# Side-chain edits in a minibinder against Rhizobium thymidylate kinase

The target was thymidylate kinase from Rhizobium, an enzyme that phosphorylates dTMP to help supply DNA synthesis.

Target sequence: MKLQLYQQLLHNLGDGAVRGKLFVFEGPDGVGKTTIVAALEEKLRGENTSFEFMSFPGKESGTLGSVIYDIHHSPDRYGITAISELAKQALHIAAHIDAIETRIQPLLRAGVNVVLDRFWWSTIVYGEVGGVDTSALGQLVAAERLVWADTLPSIAFLVDREQPIDRSDKMEAWLKLRSRYGELSSVEGRDYRVVVLGNTTTVEEVVNRASSLIEAIAL

Starting design, a 64-residue minibinder: NDDSELLYNSPEDDRLRDAIEALRDEARRNRRAGSGDPNAFTDDDLLDMLATKSPSEIVAFAAR

A model of the two together, with the target as the first chain:
């Protein structure tokens, strides 16, 4: 199925098709982002336009993202006993860059709309709250920004709540994540559209708002 | 568990993604089979679960 879709996308590249649009969803764990993105995918299934939903950078077999995921979650398979925290973030950025160049940008050029579960905001936010050097994180993300070039999000959605749905006992740390997401989203809103999705009503109402905004741009 | 660690790709979110994909696959298989079983899981059931159930409930259901 994905191979047949890929073959159709390659055919469309030759016709001067309008570029696909990029949409990203971000927010701290516990805001309901995964549920909202999954319900959005179900709602958009069968539309007369092409949408590709993906986790960013993803962990699909045969990708750099899957190898890096495995290194971080099962380092002993590689004889690794420790990885520096900054090195972990550099590996995430490498996986991001690979996903952008080998999957996301080709889809966009072929006229396919792409919806990402996560963007690079999580690397900055979780890295900073986790004590990783801010200046070094900034340089890693600067390299990724160059790769994004002119393929910036049409909308970046920040899913937000005042409290997490299934929170840990670390409410204080969670609030720091939420605050940093809010600050980063405001800065990034200077360069591309940012929409805050308050996840305080029904899943259906939140998804309908997101889908209406997406369809207004992509259809 | 370390209370100072919050993961942006948490195991909980990974489990939820896996559960949703498994349920999508089940609905696809049931659709292709043309099952007459009124209890067969469908695409409409998945959308309803996403709208009404917690992540923990979805993961538990997928593991049935």
């Amino acid at each position: 199925m994905k191979l047949q879709l890929y073959q159709q996308l390659l055919h469309n590249l030759g016709d001067g098709a309008v570029r696909g649009k990029l949409f990203v969803f971000e927010g701290p764990d516990g805001v309901g982002k995964t549920t909202i993105v999954a319900a959005l995918e179900e709602k958009l299934r069968g539309e007369n336009t092409s949408f590709e939903f993906m986790s960013f950078p993803g962990k699909e077999s045969g990708t750099l993202g899957s190898v890096i995921y495995d290194i971080h979650h099962s380092p002993d398979r590689y004889g690794i006993t420790a990885i520096s925290e900054l090195a972990k973030q550099a590996l995430h950025i490498a996986a991001h860059i690979d996903a952008i160049e080998t999957r996301i940008q080709p889809l966009l050029r072929a006229g396919v709309n792409v919806v990402l579960d996560r963007f690079w905001w999580s690397t900055i936010v979780y890295g900073e709250v986790g004590g990783v050097d801010t200046s070094a994180l900034g340089q890693l993300v600067a390299a990724e920004r160059l790769v994004w070039a002119d393929t910036l999000p049409s909308i970046a959605f920040l899913v937000d709540r005042e409290q997490p749905i299934d929170r840990s006992d670390k409410m204080e740390a969670w609030l720091k994540l939420r605050s940093r997401y809010g600050e980063l989203s405001s800065v990034e809103g200077r360069d591309y559209r940012v929409v805050v999705l308050g996840n305080t009503t029904t899943v259906e109402e939140v998804v309908n708002r997101a889908s209406s905004l997406i369809e207004a741009i992509a259809l | 568990n370390d209370d100072s660690e919050l993961l942006y790709n948490s195991p909980e979110d990974d489990r939820l993604r896996d559960a949703i994909e498994a349920l999508r696959d089940e609905a696809r298989r049931n659709r292709r089979a043309g099952s007459g079983d009124p209890n067969a899981f469908t695409d409409d059931d998945l959308l309803d679960m996403l709208a009404t159930k917690s992540p923990s409930e979805i993961v538990a259901f997928a593991a049935r």

The site had two main parts. The binder's N-terminal loop reached target H92, R118 and Y126, while its first and second helices lay against a target helix carrying T34, the small nonpolar A38 and A39, and the charged E41, E42 and R45. All structures and binding outcomes here were predicted by computation, and none was measured.

Each design was made from, and compared with, the current lead, meaning the best design up to that point.

## Design 1: L50I

L50I changed a leucine in the binder's second helix that rested on target A38 and A39. Predicted binding worsened, and the starting design remained the current lead. No reliable pose emerged, but isoleucine branches closer to the backbone and may have fitted the alanines less well.

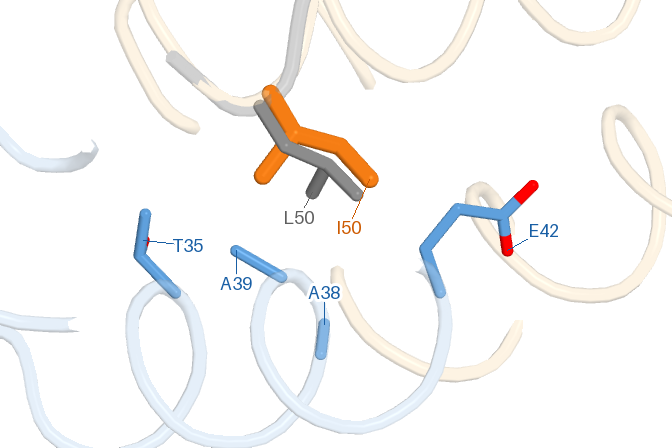
L50I beside target T35, A38, A39 and E42, with the old side chain in gray, the new one in orange and target residues in blue. Dashes in these pictures mark polar contacts in a single prediction; the text goes by what most predictions agree on, which may be fewer bonds.

## Design 2: I20L

I20L made the reverse swap in the binder's first helix, where I20 touched target A38. The edit was expected to weaken the complex and was dropped. The binder could not be placed with confidence. Since these side chains are isomers, shape probably mattered more than hydrophobicity alone.

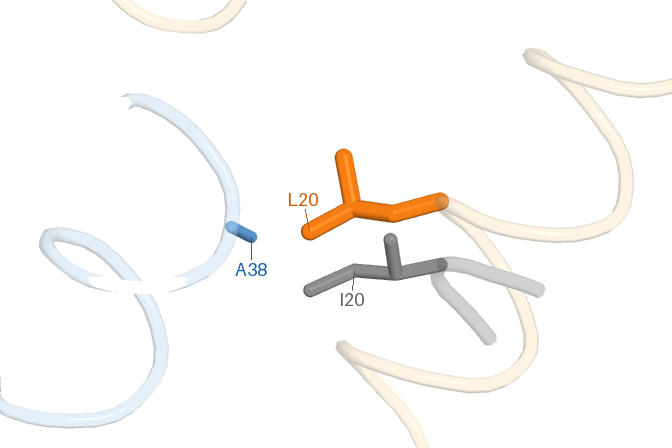
I20L beside target A38.

## Design 3: Y8R

Y8R replaced a binder loop tyrosine that nestled against target H92, S122 and Y126, hydrogen-bonded to H92 and made a backbone hydrogen bond with R118. With this edit, the binder was predicted to bind far less tightly, so tyrosine stayed. The new pose was uncertain. A flexible, charged arginine was presumably a poor substitute for a flat ring among aromatic neighbours.

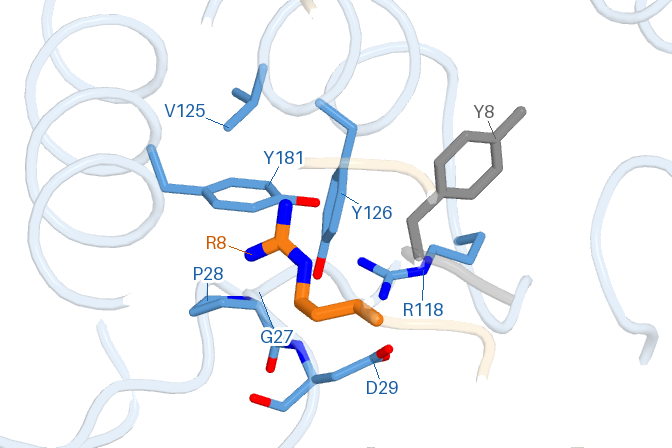
Y8R laid onto the earlier design's pose, with target residues including D29, R118 and Y126.

## Design 4: R24L

R24L removed a first-helix arginine that formed salt bridges with target E41 and E42 and a hydrogen bond to the backbone of A38. In the prediction, this design fell far short of the current lead. It had no dependable pose, but leucine can make none of those polar interactions, a likely cause.

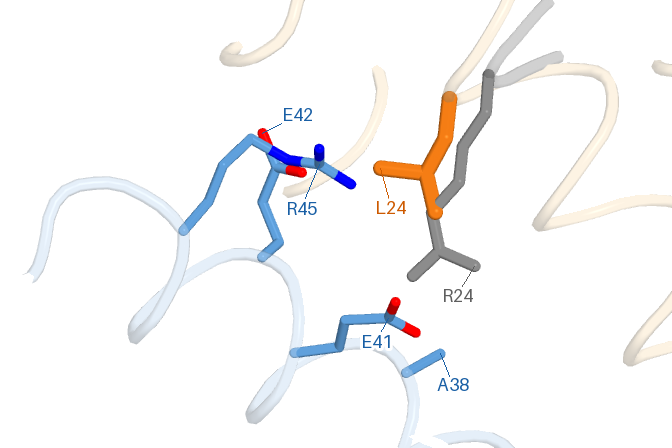
R24L beside target A38, E41, E42 and R45.

## Design 5: L46R

L46R placed a charge in the second helix, where binder L46 leaned on target E42. Predicted binding held about level, and the edit was not kept. The arginine formed a salt bridge with target E42, which binder L47 now also touched, but binder R24 lost its hydrogen bond to target A38 and its packing against E41. The gains and losses may have cancelled.

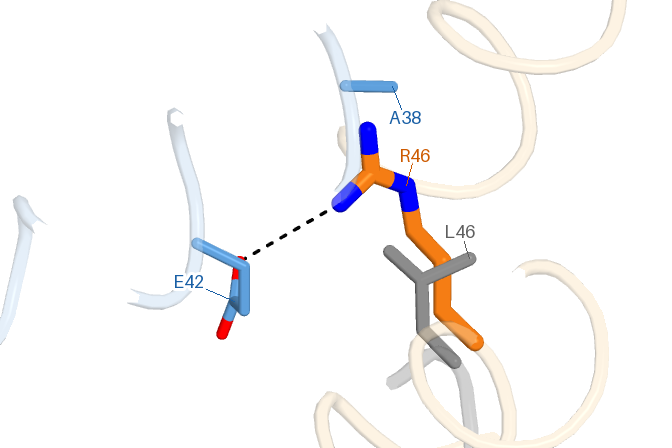
L46R beside target A38 and E42.

## Design 6: S4P

S4P altered a binder loop serine that only grazed target K170. The edit was expected to weaken the complex and was set aside. With no trustworthy pose, contacts could not explain the result, though proline may have forced an unsuitable bend in the loop.

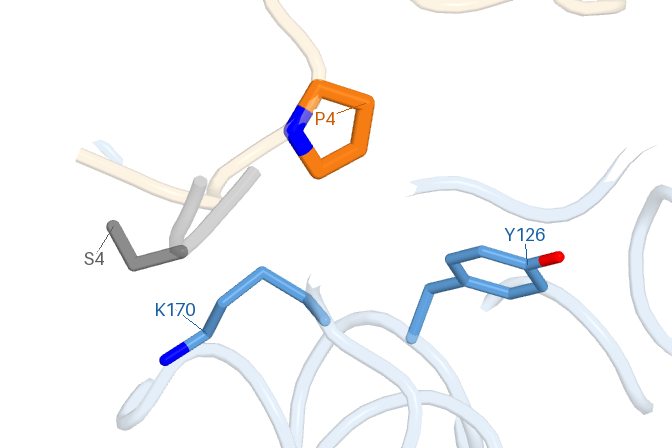
S4P laid onto the earlier design's pose, near target Y126 and K170.

## Design 7: E5P

E5P changed the next loop residue, a glutamate without any consistent target contact. With it, the binder was predicted to bind more tightly, and this design became the current lead. The proline lay against target Y126, and binder R17 gained a hydrogen bond to target T34. Proline packs well on aromatic rings, and here it may also have steadied a useful loop shape.

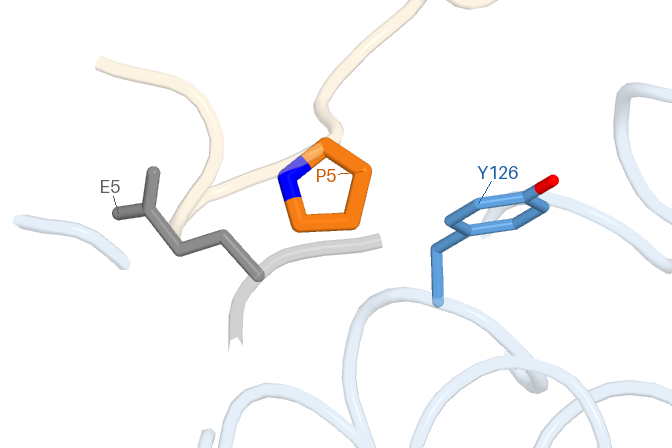
E5P beside target Y126, with the old binder laid onto the new pose.

## Design 8: I20W

I20W enlarged the first-helix residue that sat on target A38. This design was computed to underperform the current lead by a wide margin. Tryptophan touched target A38 and E41, and contacts appeared elsewhere, but binder R17 and R24 lost their hydrogen bonds to target T34 and A38, respectively. The bulky ring probably disturbed these neighbours. Together with I20L, this suggested a space suited to isoleucine's shape.

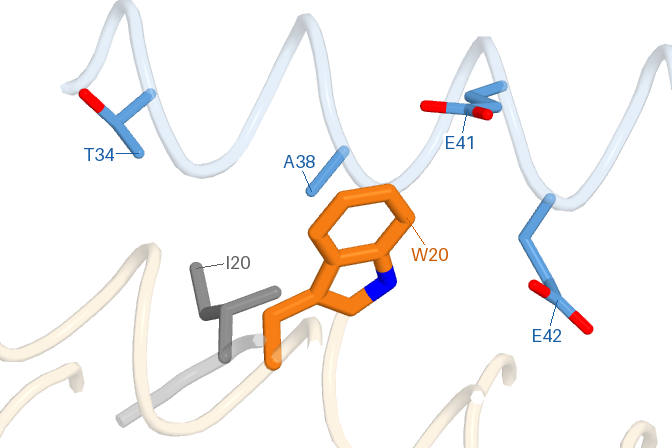
I20W beside target T34, A38, E41 and E42.

## Design 9: D43S

D43S removed a second-helix aspartate lying near the like charge of target E42. Modelled binding was essentially unchanged, so aspartate stayed. Serine hydrogen-bonded to target E42, an apparently favorable exchange, and the contacts did not explain why it brought no benefit.

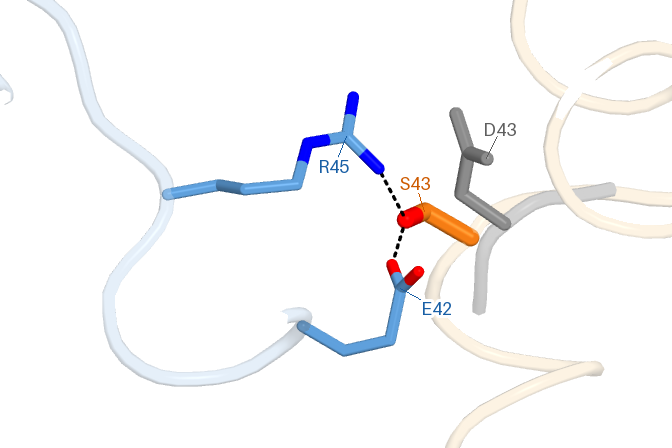
D43S beside target E42 and R45.

## Design 10: R24Y

R24Y put a ring in place of the binder arginine that paired with target E41 and E42, close to R45. The edit was expected to loosen the complex and was not carried forward. Tyrosine packed against target R45 and hydrogen-bonded to it, apparently too little to repay the lost salt bridges. Binder R17 also lost its hydrogen bond to target T34, and binder L47 its contact with target A39.

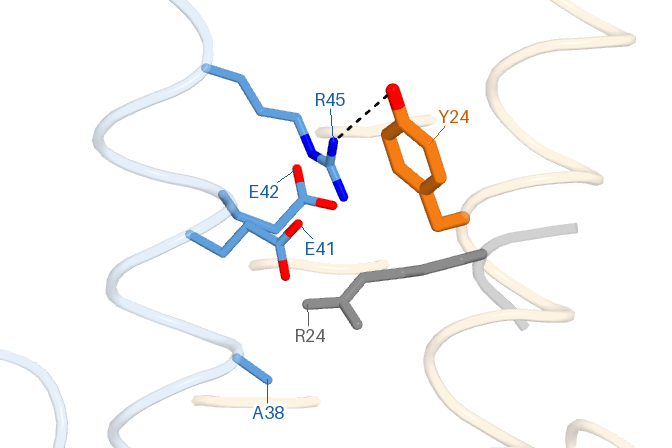
R24Y beside target A38, E41, E42 and R45.

## Design 11: L50A

L50A trimmed the second-helix leucine, which in the current lead covered target T35, A38 and A39. The binder was predicted to bind much more weakly, and leucine was retained. No pose was convincing, but alanine was probably too short to reach this patch. With L50I, the result suggested that both reach and branching mattered.

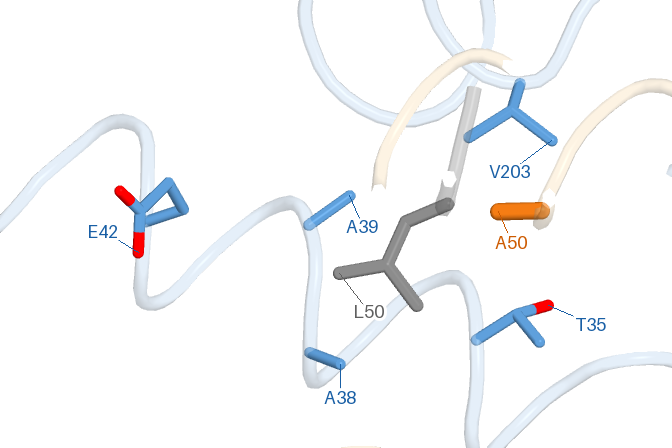
L50A beside target T35, A38, A39, E42 and V203.

## Design 12: A51L

A51L lengthened the adjacent binder alanine, which just brushed target V203. This design outperformed the current lead in predicted binding and replaced it. Leucine reached target V203, E204 and V207 on another helix, probably burying nonpolar surface that alanine had left uncovered.

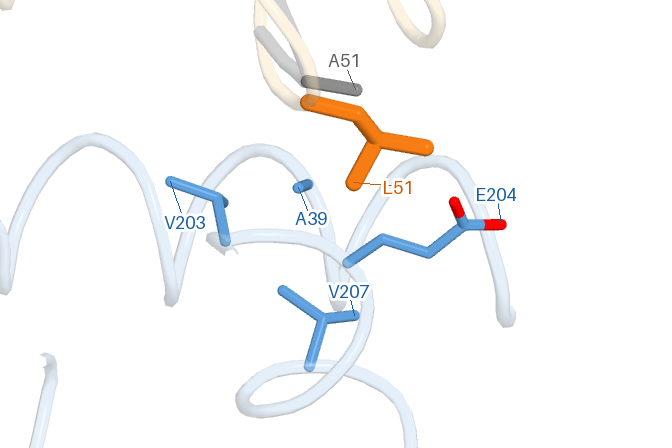
A51L beside target A39, V203, E204 and V207.

## Design 13: L16Y

L16Y replaced a first-helix leucine that touched target T34. Predicted binding improved, and the edit joined E5P/A51L in the current lead. Tyrosine lay across target T34 and T35 and hydrogen-bonded to T35. Its ring and hydroxyl plausibly suited threonines, which offer both methyl and hydroxyl groups. Among other shifts, binder D43 gained a salt bridge with target R45, while binder D3 lost one with target K170 and binder L51 slipped off target V207.

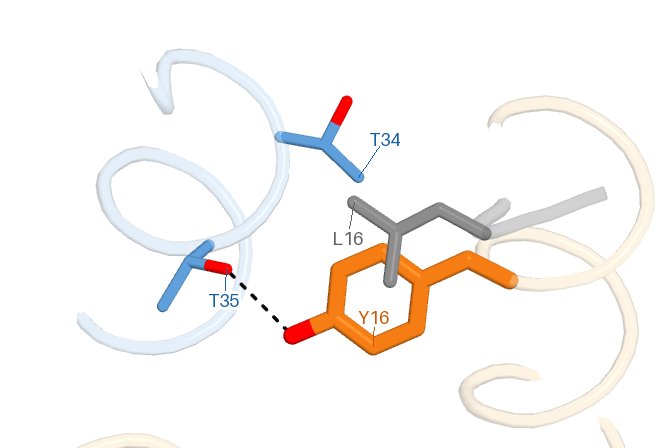
L16Y beside target T34 and T35.

## Design 14: D13Y

D13Y changed a first-helix aspartate that hydrogen-bonded to target T34 but sat near the negative charge of target D29. The complex was expected to weaken, and the edit was dropped. Tyrosine found no stable partner. New hydrogen bonds formed elsewhere, but binder Y8 and R17 lost theirs to target R118 and T34, respectively. Disturbing this network seemingly cost more than any relief of repulsion returned.

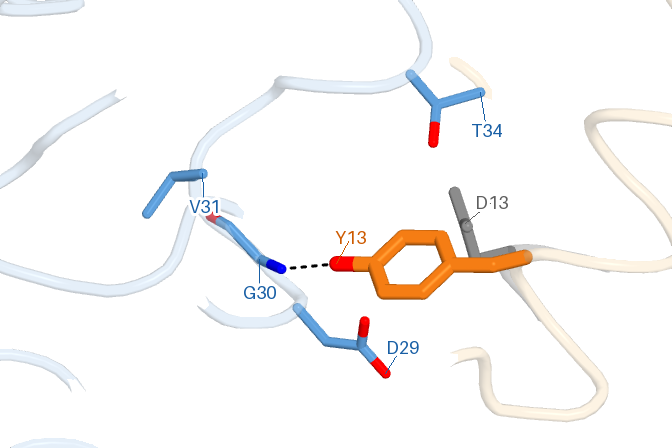
D13Y beside target D29, G30, V31 and T34.

## Design 15: Y16S

Y16S shrank the binder tyrosine that spanned target T34 and T35. With serine, the binder was predicted to hold the target far less firmly, so tyrosine stayed. Serine made no lasting contact, and binder D13 and R17 each lost an interaction with target T34. Since leucine had also reached T34, the position probably needed bulk before a hydroxyl could help.

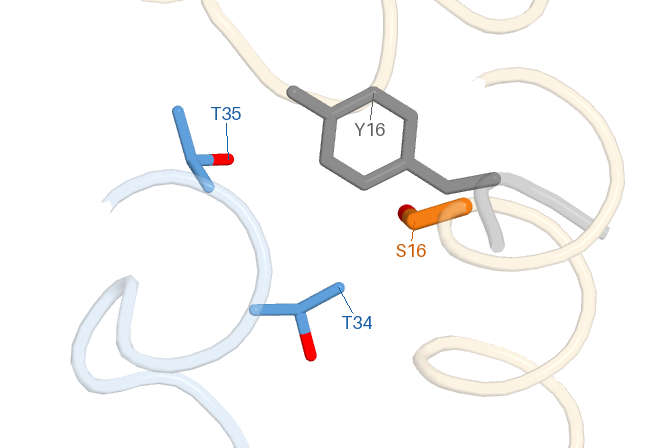
Y16S beside target T34 and T35.

## Design 16: D43T

D43T replaced the second-helix aspartate, still near target E42 but now salt-bridged to target R45. This design trailed the current lead in computed binding. Threonine lost the bridge and only skimmed target E42. The neutral D43S edit had been tried before that bridge appeared, so the charge may have become more useful since, although threonine's branching could also have been responsible.

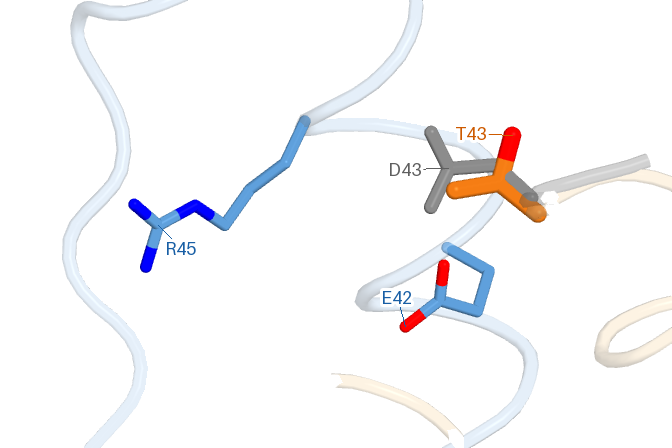
D43T beside target E42 and R45.

## Design 17: R24N

R24N substituted a short, neutral amide for the binder arginine bridging target E41 and E42. Predicted binding worsened, and arginine was kept. Asparagine hydrogen-bonded to target R45, and binder D18 gained a salt bridge with target K59. As with tyrosine, a hydrogen bond seemed unable to replace charge pairing with the glutamates.

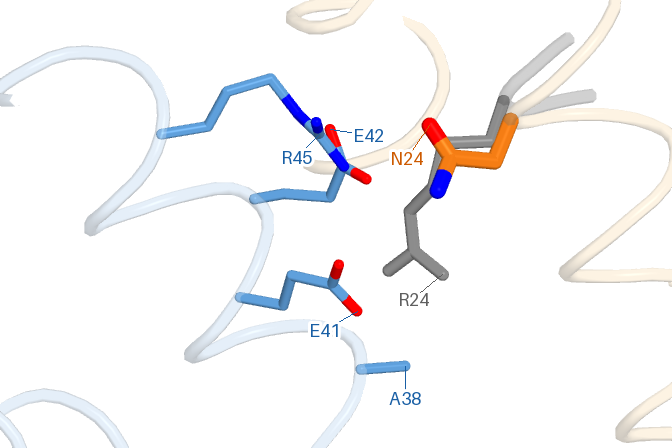
R24N beside target A38, E41, E42 and R45.

## Design 18: R24K

R24K exchanged the same arginine, the partner of target E41 and E42, for another long, positive side chain. The edit was expected to leave the complex about as strong, and the current lead stood. Lysine kept the salt bridge with target E41, while some loop contacts shifted. Set against leucine, tyrosine and asparagine, it pointed to positive charge as the main requirement here.

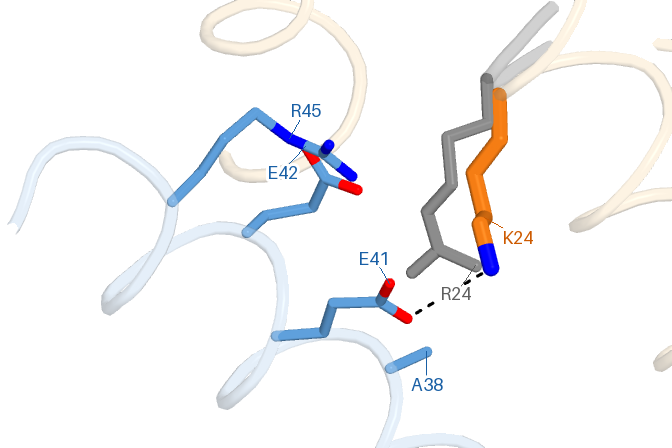
R24K beside target A38, E41, E42 and R45.

## What this target wants from a binder

The best design overall carried E5P/L16Y/A51L. Its predicted binding was far better than the starting design's, and its interface was modelled with confidence.

Final sequence: NDDSPLLYNSPEDDRYRDAIEALRDEARRNRRAGSGDPNAFTDDDLLDMLLTKSPSEIVAFAAR

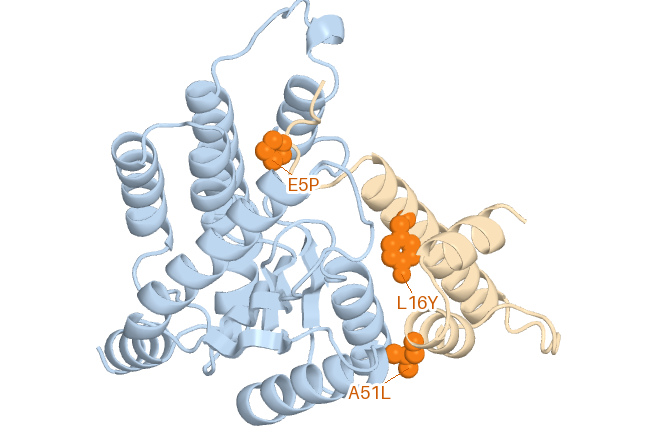
The whole final complex, with the target in pale blue, the binder in pale orange and the E5P/L16Y/A51L side chains as orange spheres.

In the binder's loop, the predictions favored tyrosine at position 8 among target H92, R118 and Y126, and proline at 5 against Y126. In the first helix, they favored aspartate at 13 and tyrosine at 16 by the target's threonines, isoleucine at 20 on target A38, and arginine or lysine at 24 facing target E41. In the second helix, they favored leucine at 50 over target A38 and A39, leucine at 51 against target V203, and aspartate at 43 once it paired with target R45.

The predictions disfavored proline at binder position 4, arginine at 8, tyrosine at 13, small residues at 16 or 50, altered branching at 20 or 50, tryptophan at 20, uncharged residues at 24 and threonine at 43. Added contacts tended to help when the existing polar interactions along the target helix survived.